Mutating a nanobody against an AraC/XylS-type domain from Methylocystis bryophila

An arginine in a loop near the target's N terminus is the landmark of this site, meeting the backbone of one nanobody loop and an aspartate from another. The target is an HTH araC/xylS-type domain-containing protein from Methylocystis bryophila. All the structures and binding effects here are computed predictions, and none has been measured.

Target sequence: MARTTSSALPIRPTAVFVRGAYALIEANYQKELSITDISAALEIGPYHLMREFRRHIGIPMQALQSQFRVEFGKKLLRQGLPVAEVSLEAGFADQGHFTKRFREIVGAPAAAYQRNSQGVGA

Starting nanobody: EVQLVESGGGQVETGGSLRLSCQASGSISSIVLVAWFRQRPGKEREFVATIGILYGSTTYGSSVKGRFTISRDNAKSTVYLQMNSLKPEDTAVYYCYALLDDDESWGQGTQVTVSS

The predicted pose of the binder on its target:
Amino acid sequence: MARTTSSALPIRPTAVFVRGAYALIEANYQKELSITDISAALEIGPYHLMREFRRHIGIPMQALQSQFRVEFGKKLLRQGLPVAEVSLEAGFADQGHFTKRFREIVGAPAAAYQRNSQGVGA
Amino acid sequence: EVQLVESGGGQVETGGSLRLSCQASGSISSIVLVAWFRQRPGKEREFVATIGILYGSTTYGSSVKGRFTISRDNAKSTVYLQMNSLKPEDTAVYYCYALLDDDESWGQGTQVTVSS
Repeated sequence: MARTTSSALPIRPTAVFVRGAYALIEANYQKELSITDISAALEIGPYHLMREFRRHIGIPMQALQSQFRVEFGKKLLRQGLPVAEVSLEAGFADQGHFTKRFREIVGAPAAAYQRNSQGVGA
Repeated sequence: EVQLVESGGGQVETGGSLRLSCQASGSISSIVLVAWFRQRPGKEREFVATIGILYGSTTYGSSVKGRFTISRDNAKSTVYLQMNSLKPEDTAVYYCYALLDDDESWGQGTQVTVSS
């Protein structure tokens, strides 16, 4: 593969690629958008992207995705949807994965969270 | 800041083709990539295709790979989505998206309806 056709690559701060990855995850966290897909879309190496993302954001890209999914799940739980339905709507493979991540991030089981959010009344 | 205007949506029969256009204006030198997303009825927005500005690299969602082609015309500041072999499940509002140095921009969307 010839690499001599361009000796003057555009200079963009690494932060723009981190922000781009953040935006793609934020806009699409419910779908399977892999790190490989994101790095290809941004035209940057996946190891470079993952390293710079963690350095700038403070958590791995997959952890950010989980945080967005759980936050969306909290909204659906407050609306009264069953936990099984919430897990799938939030983009988790199954209820077990959702329940585990929810407890890790929120500090309480999803069912308990739902009861507390609805026990206050209208 | 960048404004995106989509066009080319409409109704077509199964097996048909449509070409969507996304014309960019404003501070277009700040664009890092352009993408198409779609939102099917009752579903979340999903990735369709991207084209990178630096190398013209393209990426496609698995459900459209082989049927859709993203391309660009730099002289017109326009990105195209050629959609072939359309299916009813391709019915959606299609959104153009641009990632910018400091921000992002979304078009208002264009409806594509594929009838059986």

Numbering is sequential along each chain and follows no antibody scheme. At the start, CDR1 meets the target's Arg12, CDR2 gathers around its Glu43, and CDR3 reaches its Arg12, Arg19 and Gly20. Each round mutates the template, meaning the best nanobody so far.

Round 1 makes Asp102Tyr in CDR3, where the aspartate only grazes target Arg19. Against the template, the variant wins on predicted affinity by a wide margin and is carried forward. The tyrosine lies against target Pro13, as does binder Asp101 now. Binder Leu99 reaches target Arg19, and framework Phe47 gains a backbone hydrogen bond to target Ala27. Aromatic rings pair well with proline, which may help seat the whole loop.

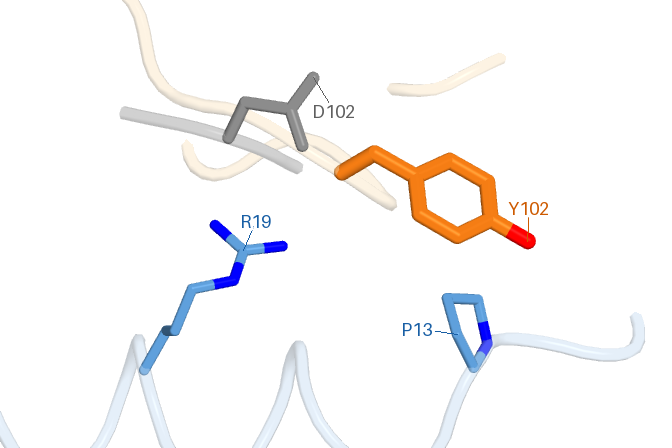
Asp102Tyr, with the old side chain in gray, the new one in orange, and target Pro13 and Arg19 in blue. These views use one predicted model apiece and draw its polar contacts as dashes; only those that persist from model to model count as bonds in the text.

Round 2 combines Ser29Gly, Leu54Trp, Tyr102Arg and Asp103Asn. Ser29, Leu54 and Asp103 make backbone hydrogen bonds to target Arg12, Glu43 and Arg19, respectively. Leu54 also touches target Leu9 and Pro10, and Tyr102 covers target Pro13. The set is predicted to destabilize the complex greatly. No reliable pose emerges, and losing the tyrosine is only one possible cause.

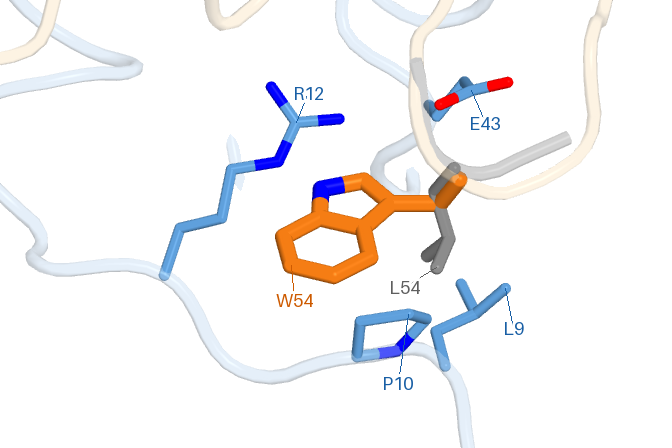
Leu54Trp beside target Leu9, Pro10, Arg12 and Glu43.

Round 3 tries Leu99Val in CDR3, where the leucine rests on the target helix at Val16, Arg19 and Gly20. With valine present, modelled binding appears sharply diminished. The nanobody cannot be placed with confidence, but a shorter side chain probably fails to fill the space over the target's glycine.

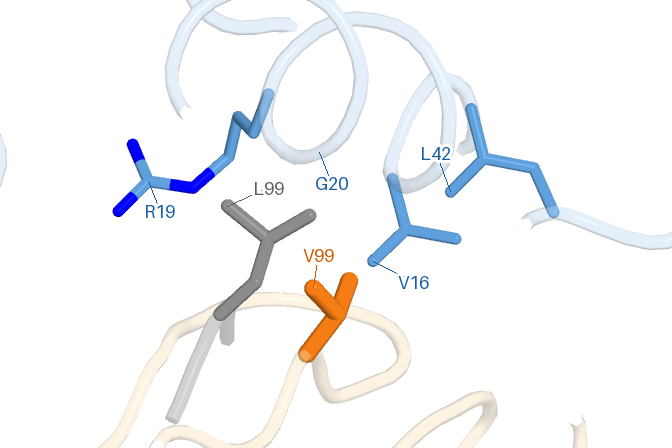
Leu99Val with target Val16, Arg19, Gly20 and Leu42.

Round 4 changes the ring on target Pro13 with Tyr102His. In silico, this should lower affinity substantially. Histidine still touches the proline, so the contacts alone do not explain the loss. Its smaller, more polar ring may simply make a poorer partner.

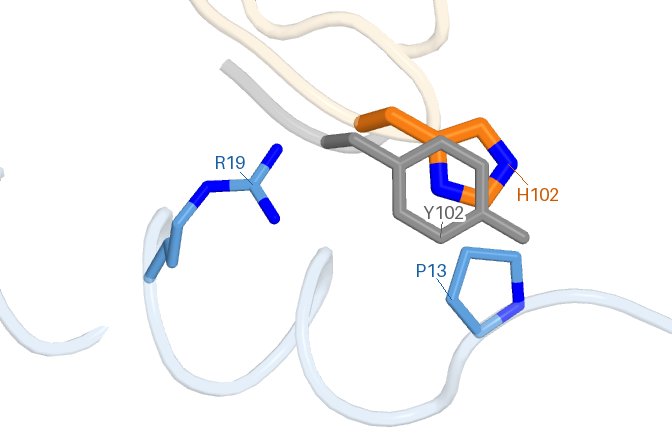
Tyr102His with target Pro13 and Arg19.

Round 5 makes Asp101Leu. This CDR3 aspartate forms a salt bridge with the target's Arg12, touches its Pro13 and has a backbone hydrogen bond to its Arg19. Predicted binding goes down steeply, leaving no trustworthy pose. Leucine cannot pair with the arginine's charge, which is the likely cost.

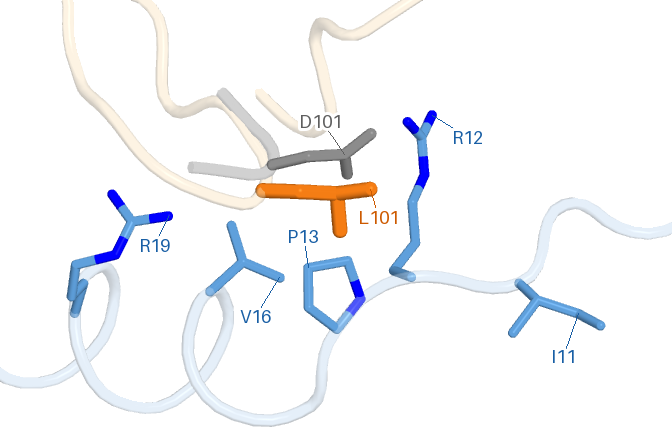
Asp101Leu, laid onto the template's pose, with target Arg12, Pro13, Val16 and Arg19.

Round 6 tests Leu99Arg, replacing the leucine over target Val16, Arg19 and Gly20. With this mutation, the nanobody's hold is expected to loosen severely. The geometry is uncertain, but a long cation beside target Arg19 seems a poor substitute for a snug hydrophobic fit.

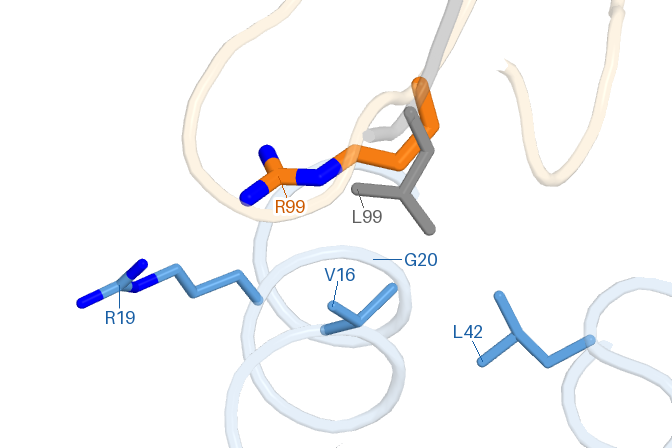
Leu99Arg with target Val16, Arg19, Gly20 and Leu42.

Round 7 brings Ser29Ala, Gly52Asp, Leu54Gly and Tyr55Leu. Ser29 bonds to target Arg12, Gly52 skims target Ala41 and Glu43, and Leu54 and Tyr55 make backbone hydrogen bonds to that glutamate. The variant loses heavily to the template on predicted affinity and finds no dependable placement. An aspartate so near target Glu43 could be repelled, though its effect is not isolated.

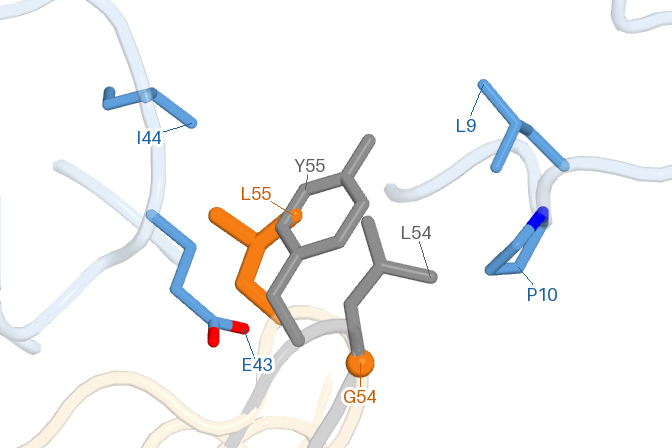
Tyr55Leu and Leu54Gly, laid onto the template's pose, with target Leu9, Pro10, Glu43 and Ile44.

Round 8 joins Gly52Asp, Leu54Ser, Ser57Glu and Leu99Tyr. The first three positions surround target Glu43, which Ser57 holds through both backbone and side chain, while Leu99 sits on the target helix. The computed outcome is a strongly destabilized complex with no clear pose. Added acids near the glutamate and a bulky ring against the helix are both plausible causes.

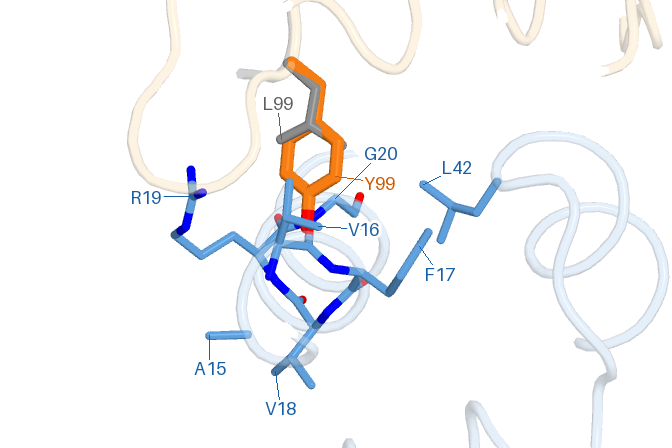
Leu99Tyr, laid onto the template's pose, with target residues including Val16, Arg19, Gly20 and Leu42.

Round 9 makes Leu100Trp at a CDR3 position whose contact is a backbone hydrogen bond to target Arg19. With tryptophan there, predicted binding appears greatly diminished, and the pose is unresolved. The old contact does not explain this, although the large indole might distort the loop.

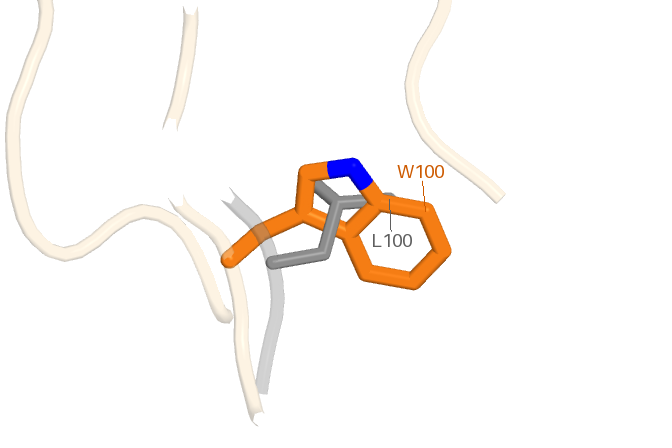
Leu100Trp, with no target residue close enough to draw.

Round 10 tries Thr59Leu in CDR2, where threonine only brushes target Asp37, Ala40 and Ala41. By computation this should raise affinity, and the variant becomes the template. Leucine settles against target Leu33, Asp37 and Ala41, probably burying nonpolar surface that threonine could not cover. Elsewhere, binder Ser30 gains a backbone hydrogen bond to target Arg12, while binder Glu44 loses a salt bridge to target Lys75.

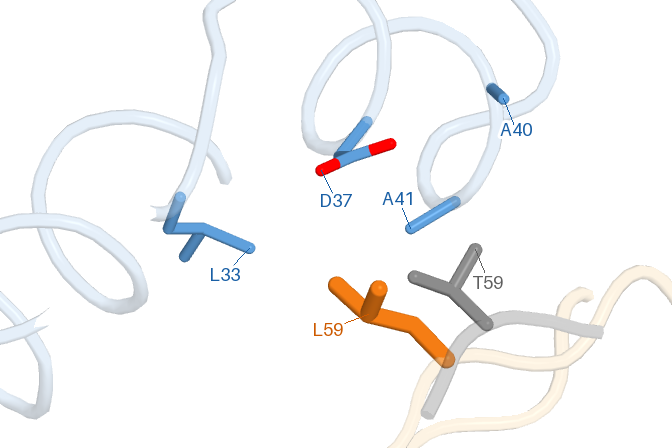
Thr59Leu with target Leu33, Asp37, Ala40 and Ala41.

Round 11 makes Leu100Glu, again at a backbone link to target Arg19. Predicted binding stays about where it was, and the template is unchanged. Glutamate keeps the hydrogen bond, suggesting that this position needs no hydrophobic side chain, even though it does not tolerate tryptophan.

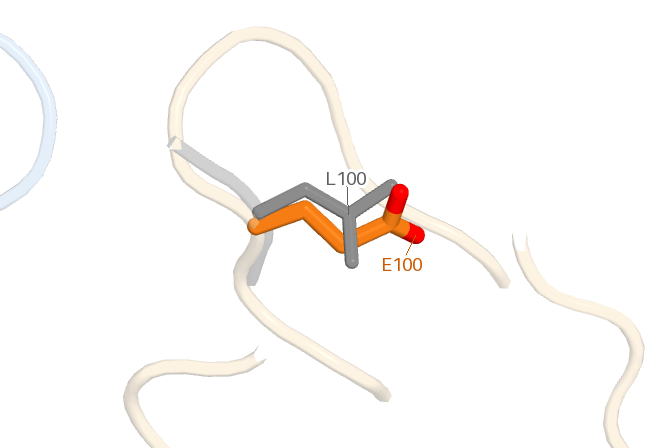
Leu100Glu, with no target residue near enough to show.

Round 12 introduces Gly52Asn, where the CDR2 glycine lies at the edge of contact with target Ala41 and Glu43. Given asparagine here, the hold is predicted to loosen. The new residue hydrogen-bonds to the backbone of the target's Ala41 and leans on its Glu43, and binder Glu44 picks up target Phe72 and Lys75. However, binder Leu54, Tyr55 and Gly56 all lose their backbone bonds to target Glu43. The added side chain seems to crowd the glutamate out of its cradle.

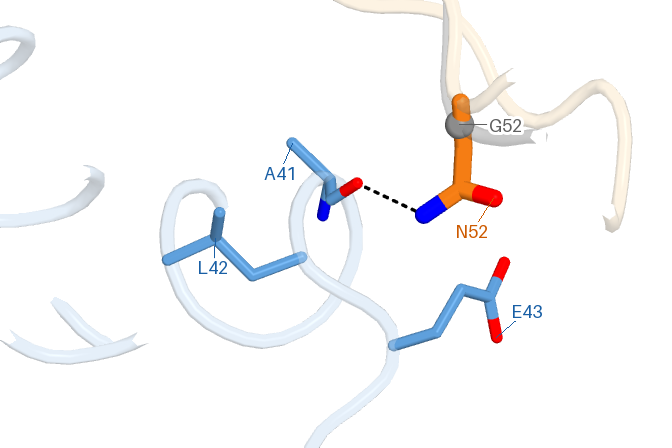
Gly52Asn with target Ala41, Leu42 and Glu43.

Round 13 combines Ser29Thr, Val32Ser, Tyr55Ile and Ser57Tyr. Ser29 bonds to target Arg12, Val32 touches target Arg12 and Val16, and the other two hold target Glu43. Together the mutations greatly destabilize the modelled complex, and no convincing pose remains. Losing the valine's packing or the Ser57 hydroxyl could each contribute.

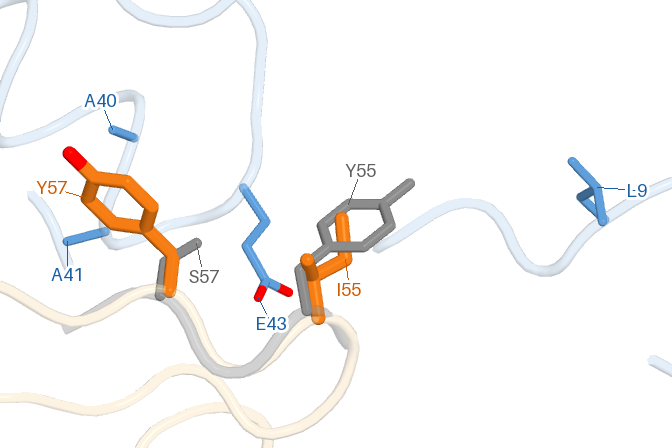
Ser57Tyr and Tyr55Ile with target Leu9, Ala40, Ala41 and Glu43.

Round 14 makes Leu33Met, Val34Met, Leu54Ala and Leu100Glu. Binder Leu33 touches target Leu42, Val34 has no consistent partner, Leu54 meets target Leu9 and Glu43, and Leu100 bonds to target Arg19. With these present, predicted binding appears enhanced, and all four enter the template. Met33 stays on target Leu42, and Met34 still has no steady contact. Ala54 gives up target Leu9, but it and Glu100 keep their backbone bonds. Leu100Glu was neutral alone, which points toward the other three, but the contacts do not explain the gain.

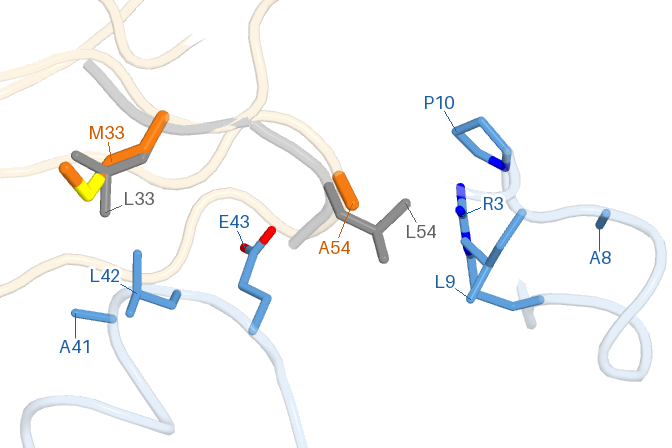
Leu54Ala and Leu33Met with target residues including Leu9, Pro10, Leu42 and Glu43.

Round 15 tests Ser29Thr alone, at a CDR1 backbone link to target Arg12. In silico, it should leave affinity about the same, so the template keeps serine. The bond persists, presumably because it does not rely on the side chain. This hints that the loss in round 13 came from the other mutations.

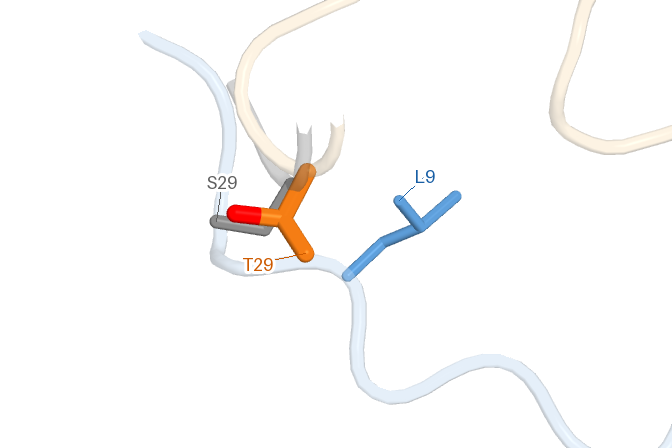
Ser29Thr near target Leu9.

Round 16 combines Ser29Asp, Ile31Phe, Tyr97His and Leu99Gly. Ser29 and Ile31 make backbone bonds to target Arg12, Tyr97 just reaches target Ala23, and Leu99 covers target Val16, Arg19 and Gly20. Computed binding falls a long way, with no reliable placement. Removing the leucine side chain is a reasonable suspect given rounds 3 and 6, but the other mutations may share the blame.

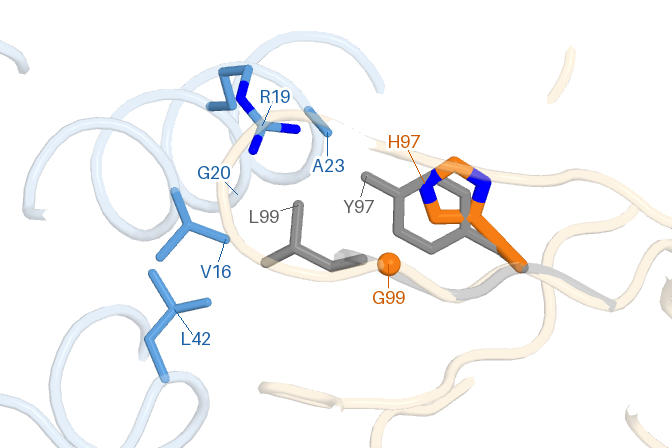
Leu99Gly and Tyr97His, laid onto the template's pose, with target Val16, Arg19, Gly20 and Ala23.

The best design overall is the one from round 14, carrying Leu33Met, Val34Met, Leu54Ala, Thr59Leu, Leu100Glu and Asp102Tyr. It is predicted to bind far better than the starting nanobody, and its interface is modelled with confidence.

Final nanobody: EVQLVESGGGQVETGGSLRLSCQASGSISSIVMMAWFRQRPGKEREFVATIGIAYGSTLYGSSVKGRFTISRDNAKSTVYLQMNSLKPEDTAVYYCYALEDYDESWGQGTQVTVSS

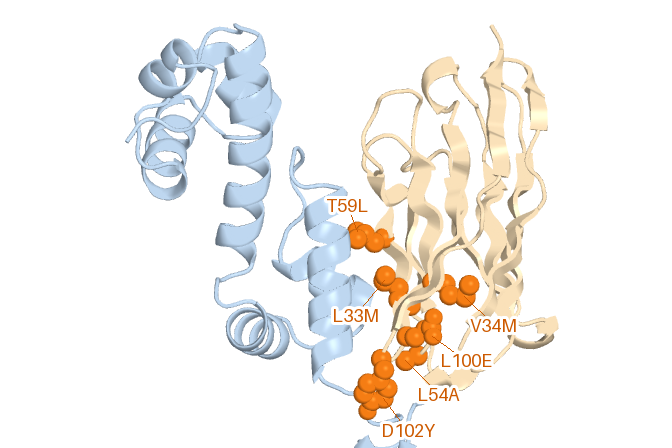
The final complex, with the target in pale blue, the nanobody in pale orange and the mutated side chains as orange spheres.

For this target, the predictions favor a binder that meets three charged side chains largely with its backbone. Binder residues 29 to 31 take target Arg12, residues 100, 101 and 103 take target Arg19, and residues 54 to 57 cradle target Glu43. Supporting these in the binder are Asp101 for the salt bridge, Ser57 for its hydroxyl and Gly52 to leave room.

They also favor closely fitted packing: binder Leu99 over target Val16 and Gly20, Tyr102 on target Pro13, and Leu59 against target Leu33 and Ala41. Binder Val32 and Met33 add nonpolar contacts, though neither was tested alone. There is some latitude at binder positions 29 (serine or threonine), 54 (leucine or alanine) and 100 (leucine or glutamate). The predictions argue against shortening or charging Leu99, replacing Asp101 with a hydrophobe, putting histidine at 102 or tryptophan at 100, and adding bulk, or probably negative charge, where CDR2 closes around target Glu43.